# Tuning a nanobody against a helix-turn-helix protein

The target is a bacterial helix-turn-helix domain-containing protein.

Target sequence: MAGFSNYPIPPALLTSPQASDYCGFSHRTFENWRLRGGGPPFCKLGGAVRYRLADLDRWIEDNLRESTSSDGEN

Starting nanobody, numbered sequentially rather than by an antibody scheme: QVQLVESGGGLVQPGRSLRLSCAASGYTGRVYSGAWYRQAPGKQRELVASINAFGETDYADSVKGRFTISRDNGKNTVYLQMNSLKPEDTAVYYCNVGGNDYWGQGTQVTVSS

Predicted complex (target, then binder):
């Protein structure tokens, strides 16, 4: 369980399960986005995938504001 | 410490409406996603409604068309609008936000003549 149950502030760097839970998507959805594109930015630290909380917030806000871009949505 | 407070429950007649609220305190992340569960006596807790960060919703078949989940962007609150209530909706309702493991005490909804 990679949730935030024992810490009131989400960490600045989240694992993939933590990031998916924060955004309300399945863990598999985030995995698929990493493999095929289309998800939030991530980085690799020593081979481990991490998401910055600020990047997640920005990605969500951008998608809500723009209501889906031209990239494959007809 | 994160605390979730469910409110808005009560005793109502069939066909009436209630609006449940779930307020998160001590949580400094944004509340983008949330879910409502319910548990009737002697039954397992079941997912009733969920909303993700993009506002996409999903509902249990038994409540589809009658219940609406929403959230208040920029505030730490998730809502469940329950219309056309039936006796089988009687349960304790629990919320969850951001996928964390915190659970509140729940709010009792009783639909009875």
């Amino acid at each position: 369980m990679a949730g935030f149950s024992n810490y009131p502030i989400p960490p600045a760097l989240l694992t993939s399960p933590q990031a998916s839970d924060y955004c309300g998507f399945s863990h598999r959805t985030f995995e698929n986005w990493r493999l095929r594109g289309g998800g939030p930015p991530f980085c690799k630290l020593g081979g481990a995938v991490r998401y910055r909380l600020a990047d997640l917030d920005r990605w969500i806000e951008d998608n809500l504001r723009e209501s889906t871009s031209s990239d494959g949505e007809n | 410490q994160v605390q979730l407070v469910e409110s808005g429950g009560g005793l109502v007649q069939p066909g009436r409406s209630l609006r449940l609220s779930c307020a998160a305190s001590g949580y400094t992340g944004r509340v983008y996603s949330g879910a409502w569960y319910r548990q009737a006596p002697g039954k397992q807790r079941e997912l009733v409604a969920s909303i993700n960060a993009f506002g996409e919703t999903d509902y249990a078949d038994s409540v589809k068309g009658r219940f609406t989940i929403s959230r208040d962007n920029g505030k730490n609150t998730v809502y469940l609008q329950m219309n056309s209530l039936k006796p089988e909706d009687t349960a304790v309702y629990y919320c969850n936000v951001g996928g964390n493991d915190y659970w509140g005490q729940g709010t009792q909804v009783t639909v009875s003549s």

Every structure, and every verdict on whether binding rises, falls or holds, is computed rather than measured.

## Around the binding loops

Trial 1. Binder Thr28, in CDR1, shares a backbone hydrogen bond with target Pro8 and rests on Ile9. Binder Tyr102, in CDR3, grazes target Ser5 and Tyr7. Would p.Thr28Val with p.Tyr102Leu bind less well than the parent sequence, meaning the best design so far?

Prediction: No, about as well, and neither swap is kept. Binder Val28 retains both contacts, plausibly because valine shares threonine's shape and the bond uses only backbone. Binder Leu102 just reaches target Ser5.

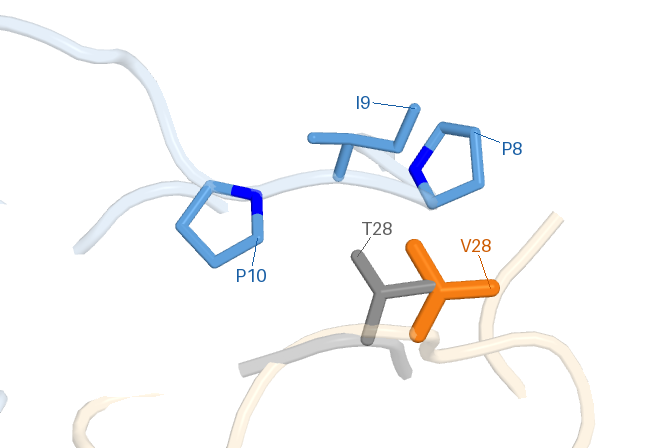
Binder swap p.Thr28Val, with the old side chain gray and the new one orange, beside target Pro8, Ile9 and Pro10 in blue. Only one of the repeated predictions is pictured each time, with dashes for its possible hydrogen bonds; a bond that most other predictions lack is treated as absent in the text.

Trial 2. In CDR1, binder Gly29 brushes target Pro10 and Tyr22, while binder Arg30 makes a backbone hydrogen bond to target Tyr22 and a salt bridge with Glu61. After p.Gly29Asp and p.Arg30Leu, is binding more or less avid?

Prediction: Less avid, it seems, with no reliable pose. Trading a positive charge for a negative one near an acidic patch may be responsible, but the swaps cannot be separated.

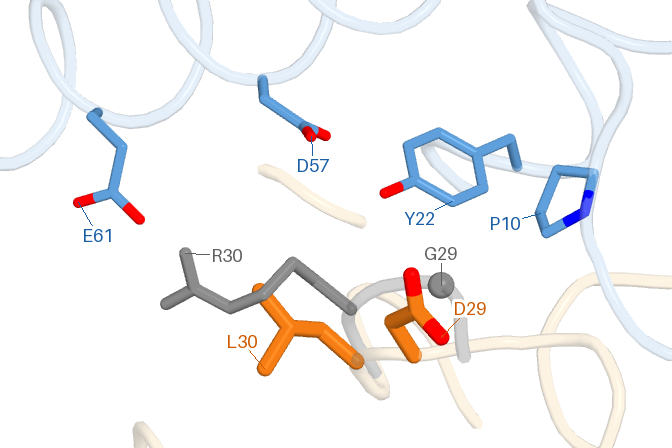
Swaps p.Gly29Asp and p.Arg30Leu, overlaid on the parent pose, with target Pro10, Tyr22, Asp57 and Glu61.

Trial 3. Binder Glu56, in CDR2, skims target Phe25, and binder Asp101, in CDR3, lies against target Ser5. If p.Glu56Asp and p.Asp101Asn were made, would binding suffer?

Prediction: Yes, it would suffer, and the variant cannot be placed with confidence. These modest contacts do not explain the loss.

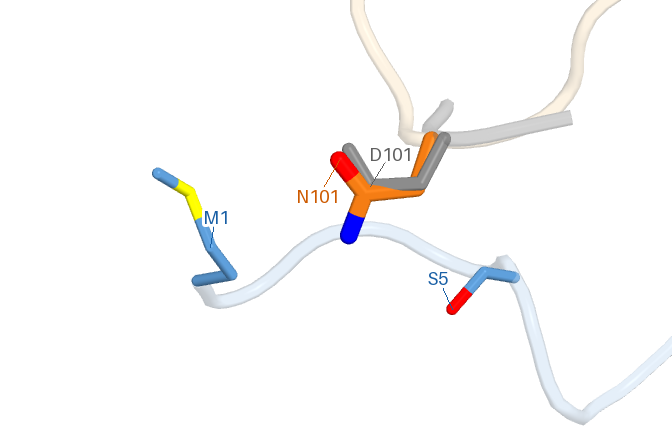
Swap p.Asp101Asn, overlaid on the parent pose, with target Met1 and Ser5.

## Facing the target's helices and Gly24 loop

Trial 4. Binder Tyr32, in CDR1, sits against target Tyr22, Asp57 and Ile60 and hydrogen-bonds to Glu61. Does p.Tyr32Ile outperform the parent sequence at binding?

Prediction: No, it underperforms, and its pose is uncertain. Isoleucine probably cannot replace a broad ring bearing a hydrogen-bond donor.

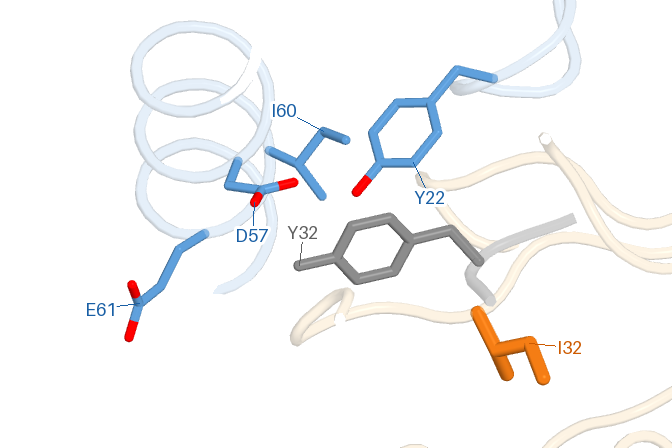
Swap p.Tyr32Ile with target Tyr22, Asp57, Ile60 and Glu61.

Trial 5. Binder Asn52, in CDR2, nestles against target Gly24 and Phe25. How does p.Asn52Tyr rate as a change to binding?

Prediction: Harmful, most likely, so the starting design remains the parent sequence. No dependable pose emerges, perhaps because the ring is too bulky here.

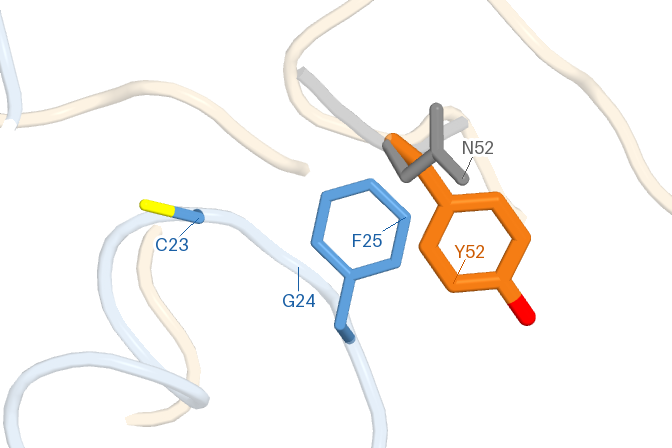
Swap p.Asn52Tyr, overlaid on the parent pose, with target Cys23, Gly24 and Phe25.

Trial 6. Binder Ser33, in CDR1, hydrogen-bonds to the backbone of target Tyr22, and binder Gly99, in CDR3, just reaches target Asp21. Would p.Ser33Ala with p.Gly99Asn bind less well than the parent sequence?

Prediction: No, it would bind better, and both swaps carry forward. The pose shifts, with binder Asn99 resting on target Asp21 and binder Ala33 only brushing target Asp21 through Gly24. The new packing may outweigh the lost hydrogen bond, though neither swap can be credited alone.

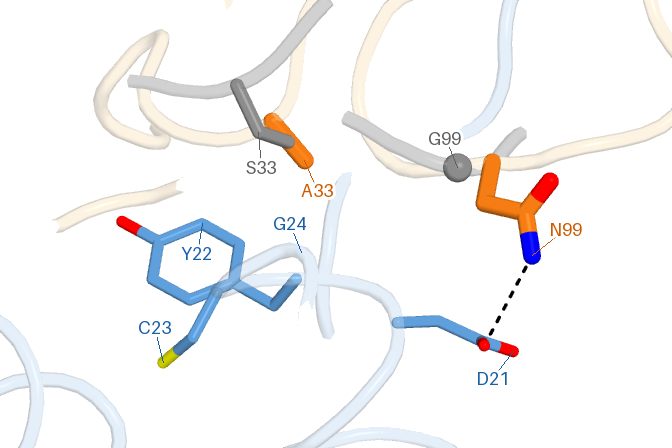
Swaps p.Ser33Ala and p.Gly99Asn with target Asp21 through Gly24.

Trial 7. Binder Gly55, in CDR2, has no lasting contact with the target. After p.Gly55Phe, does the nanobody bind more or less avidly?

Prediction: More avidly, it seems, and the swap joins the parent sequence. Binder Phe55 meets target Leu64, and binder Phe54 gains contact with target Ile60. The adjacent rings probably bury more of this helix's hydrophobic face.

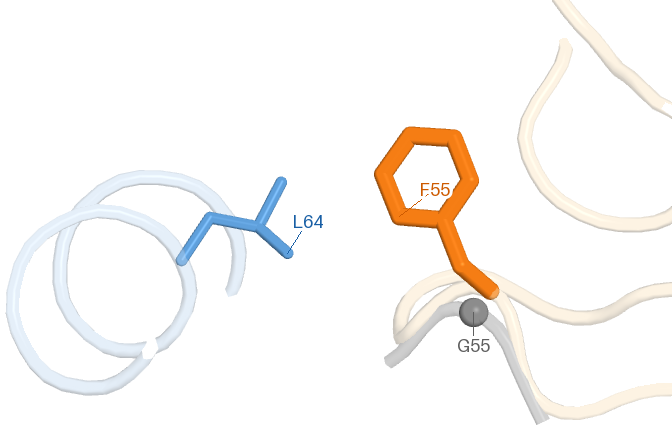
Swap p.Gly55Phe with target Leu64.

## CDR3 and the hydrophobic patch

Trial 8. Binder Gly98, in CDR3, lightly touches target Asp21. If p.Gly98Glu were made, would binding suffer?

Prediction: Yes, severely, leaving no trustworthy pose. There may be no room for a side chain, and repulsion from target Asp21 could add to the cost.

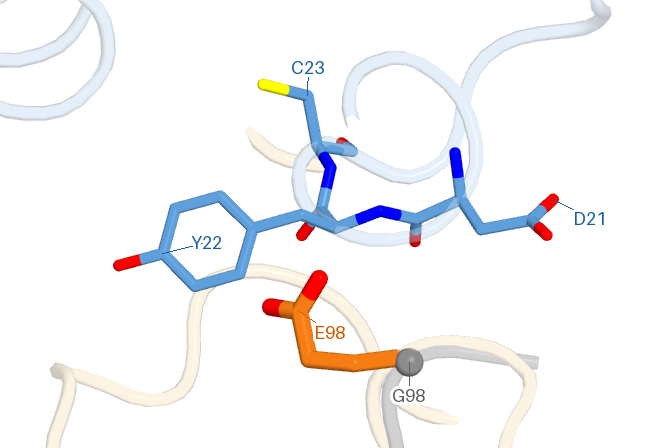
Swap p.Gly98Glu, overlaid on the parent pose, with target Asp21, Tyr22 and Cys23.

Trial 9. Binder Tyr102 now leans on target Tyr7. Does p.Tyr102Phe outperform the parent sequence at binding?

Prediction: No, they perform alike, and tyrosine stays. Phenylalanine contacts target Tyr7 and Pro8, suggesting that the hydroxyl contributes little.

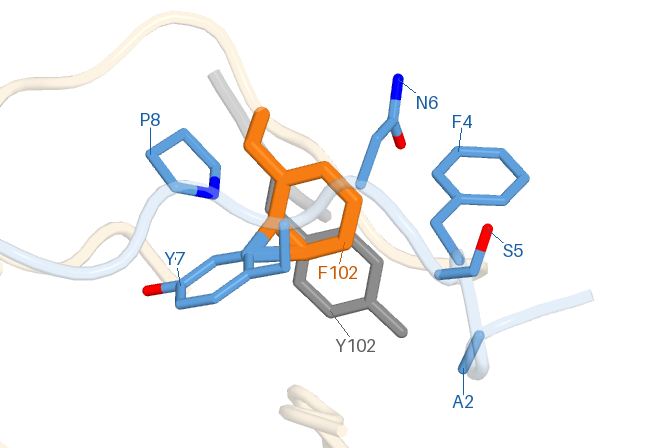
Swap p.Tyr102Phe with the target's N-terminal stretch, including Tyr7 and Pro8.

Trial 10. Binder Phe54, in CDR2, sits among target Phe25, Trp59, Ile60 and Asn63, while binder Gly98 grazes target Asp21. How do p.Phe54Gln and p.Gly98Ser together rate for binding?

Prediction: Very harmful, most likely, with the pose unresolved. A polar amide in a hydrophobic patch, crowding at binder position 98, or both could account for it.

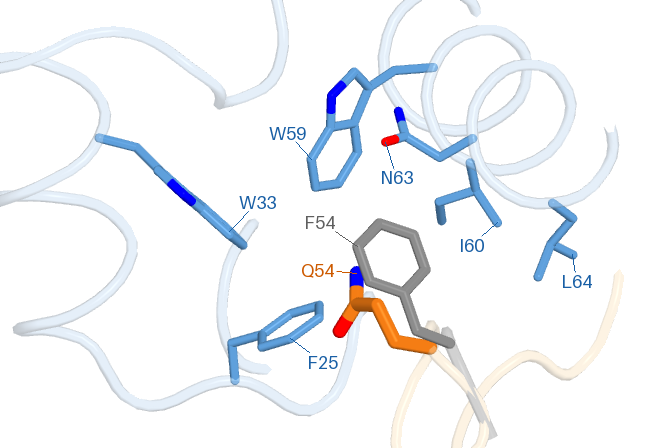
Swap p.Phe54Gln, overlaid on the parent pose, with target Phe25, Trp59, Ile60 and Asn63.

Trial 11. Binder Ala33 skims target Asp21 through Gly24. Would p.Ala33Trp bind less well than the parent sequence?

Prediction: Yes, less well. Binder Trp33 presses on target Gly24, whose backbone gains a hydrogen bond from binder Asn52. Binder Tyr32 switches its hydrogen bond from target Asp57 to Glu61, which also bonds to binder Asn73. Despite the added bonds, the large ring probably disturbs a fit suited to a small residue.

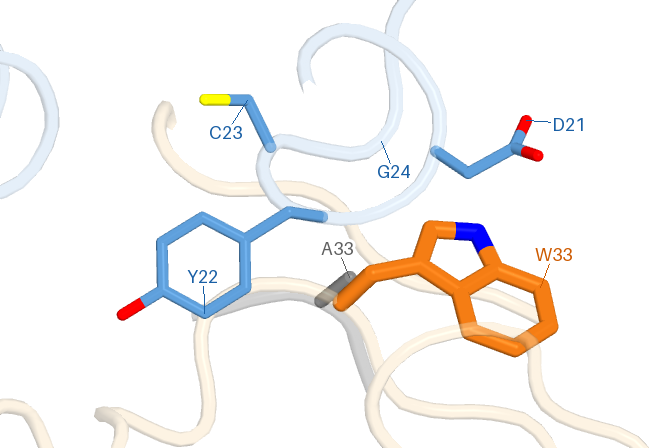
Swap p.Ala33Trp with target Asp21 through Gly24.

Trial 12. Binder Ala53, in CDR2, touches target Cys23 and Ile60, pairing backbones with the former through a hydrogen bond. Binder Phe54 contacts target Phe25, Trp59, Ile60 and Asn63. After p.Ala53Val and p.Phe54Met, is binding more or less avid?

Prediction: Far less avid, it seems, and no convincing pose appears. Both replacements are hydrophobic, so shape probably matters at one or both positions.

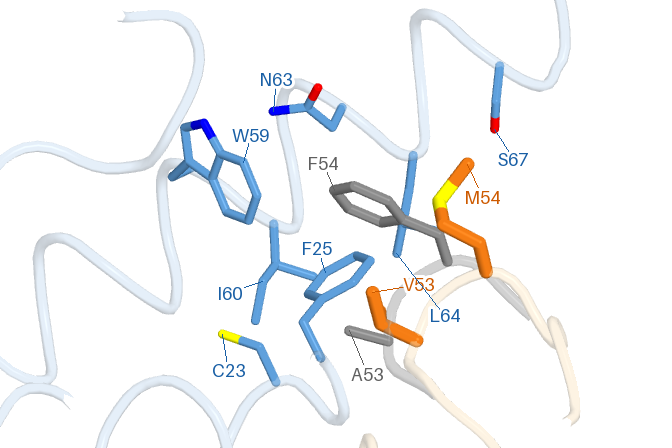
Swaps p.Ala53Val and p.Phe54Met with target Cys23, Phe25, Trp59 and Ile60.

## The target's N-terminal stretch and Asp21 region

Trial 13. In CDR1, binder Tyr27 rests on target Tyr7 and Pro10. Binder Tyr32 contacts target Tyr22, Ile60 and Asp57, hydrogen-bonding to the last. If p.Tyr27Met and p.Tyr32Trp were made, would binding suffer?

Prediction: No, it would hold steady, and the parent sequence stands. Binder Met27 makes no stable contact, and target Tyr7 also loses binder Val2, Leu4 and Asn100. Binder Trp32 lies against target Tyr22, Ile60 and Glu61 and still bonds to Asp57. Either the lost contacts matter little or tryptophan compensates.

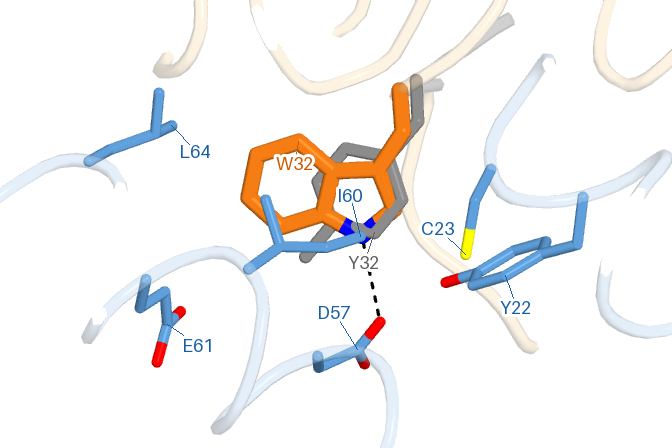
Swap p.Tyr32Trp with target Tyr22, Asp57, Ile60 and Glu61.

Trial 14. Binder Gly98 makes only glancing contact with target Asp21. Does p.Gly98Asn outperform the parent sequence at binding?

Prediction: No, it underperforms by a wide margin and lacks a reliable pose. Asparagine is neutral, so this position's intolerance probably reflects tight space or a backbone shape that needs glycine.

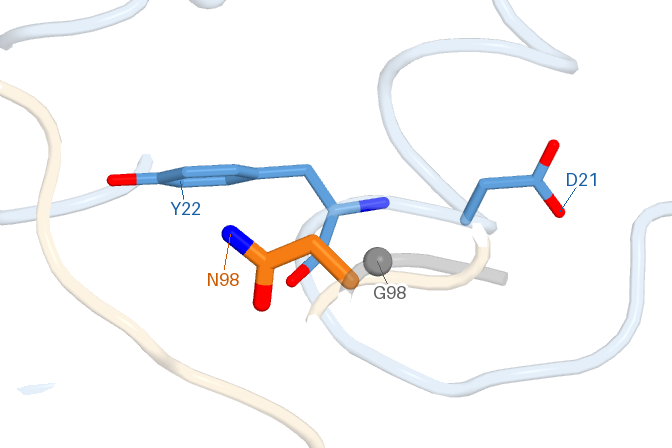
Swap p.Gly98Asn, overlaid on the parent pose, with target Asp21 and Tyr22.

Trial 15. Binder Asn99 touches and now hydrogen-bonds to target Asp21, while binder Tyr102 rests on target Tyr7. How do p.Asn99Arg and p.Tyr102Leu together rate for binding?

Prediction: Beneficial, most likely, and both are kept. In a shifted pose, binder Arg99 lies along target Asp21, Gly24 and Phe25, hydrogen-bonding to the backbone of the latter two. Binder Leu102 meets target Ile9.

Elsewhere, binder Tyr27 gains target Tyr22, and binder Thr28 contacts target Pro8 and pairs backbones with Ile9. Binder Val2 and Leu4 leave target Tyr7, and binder Tyr32 loses its bond to target Asp57. Arginine's new bonds may help, but this trial does not isolate them.

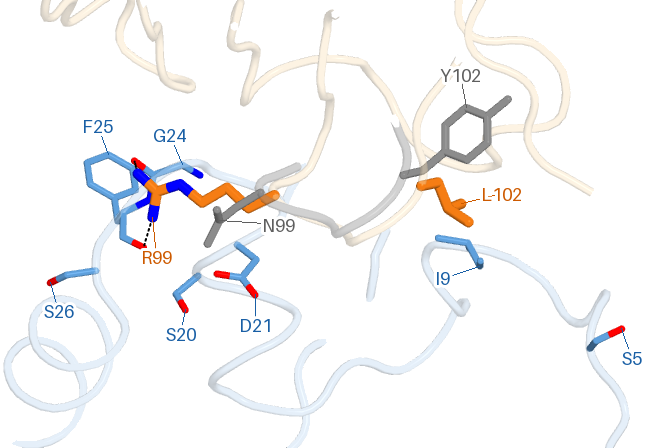
Swaps p.Asn99Arg and p.Tyr102Leu with target Ile9, Asp21, Gly24 and Phe25.

Trial 16. Binder Gly26, in CDR1, brushes target Ile9, and binder Arg99 spans target Asp21, Gly24 and Phe25. Would p.Gly26Asn with p.Arg99Lys bind less well than the parent sequence?

Prediction: Yes, far less well, with no credible pose. Losing arginine's hydrogen bonds is a plausible cause, although either swap could contribute.

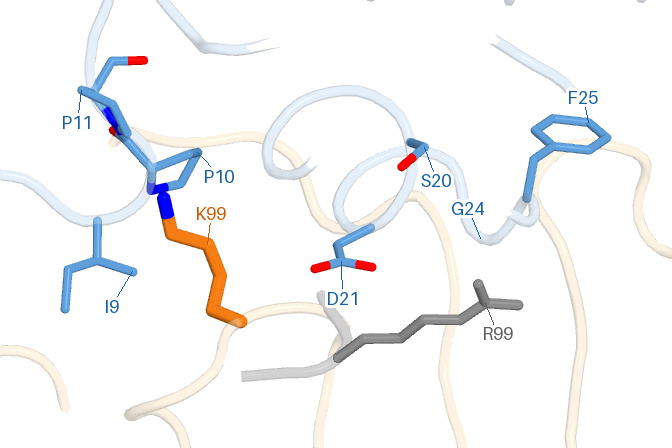
Swap p.Arg99Lys, overlaid on the parent pose, with target Asp21, Gly24 and Phe25.

Trial 17. Binder Arg99 touches target Asp21 and bonds to the backbone of Gly24 and Phe25. After p.Arg99Lys alone, is binding more or less avid?

Prediction: Far less avid, it seems, so arginine stays. Lysine keeps only target Asp21. The pose shifts, parting binder Tyr27 from target Ile9 and Tyr22, and binder Thr28 from target Pro8. Positive charge appears insufficient without arginine's flat guanidinium group, which can bridge neighbouring backbone carbonyls.

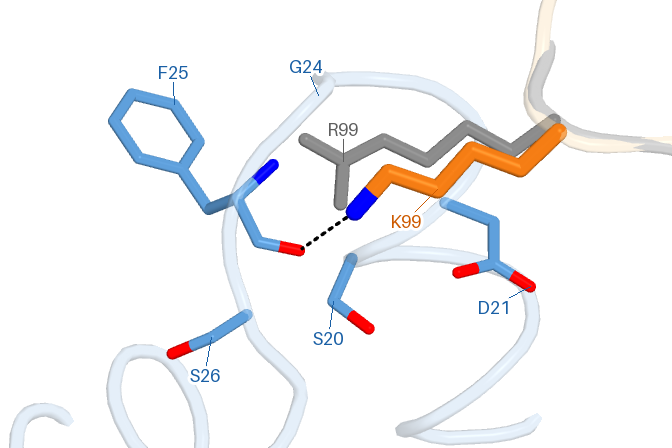
Swap p.Arg99Lys with target Asp21, Gly24 and Phe25.

## The whole interface

The best design comes from trial 15 and is predicted to bind far better than the start, from which it differs by p.Ser33Ala, p.Gly55Phe, p.Gly99Arg and p.Tyr102Leu.

Final sequence: QVQLVESGGGLVQPGRSLRLSCAASGYTGRVYAGAWYRQAPGKQRELVASINAFFETDYADSVKGRFTISRDNGKNTVYLQMNSLKPEDTAVYYCNVGRNDLWGQGTQVTVSS

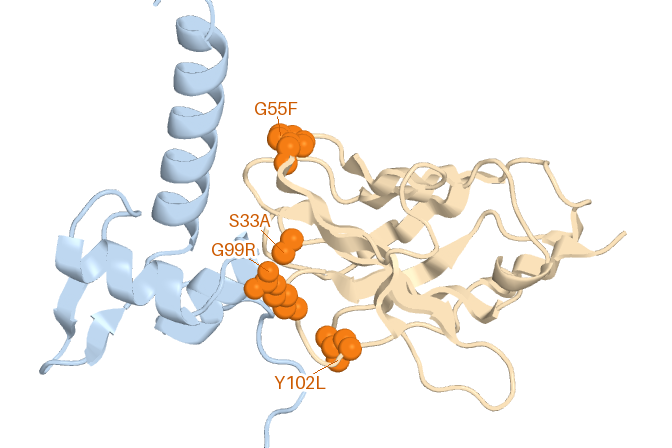
The final complex, with the target pale blue, the binder pale orange and the changed side chains as orange spheres.

The predictions favor a binder that covers the target's hydrophobic surface at Phe25, Trp59, Ile60 and Leu64. Binder Ala53, Phe54 and Phe55 do this with a small residue followed by aromatic rings, though only position 55 is tested alone. They also favor an aromatic hydrogen-bond donor at binder position 32, and arginine at 99 to engage the backbone of target Gly24 and Phe25. Binder positions 27, 28 and 102, along the target's N-terminal stretch, appear more forgiving.

For predicted binding, the things to avoid in the binder are bulky rings at 33 and 52, isoleucine at 32, lysine at 99, and replacing the glycine at 98.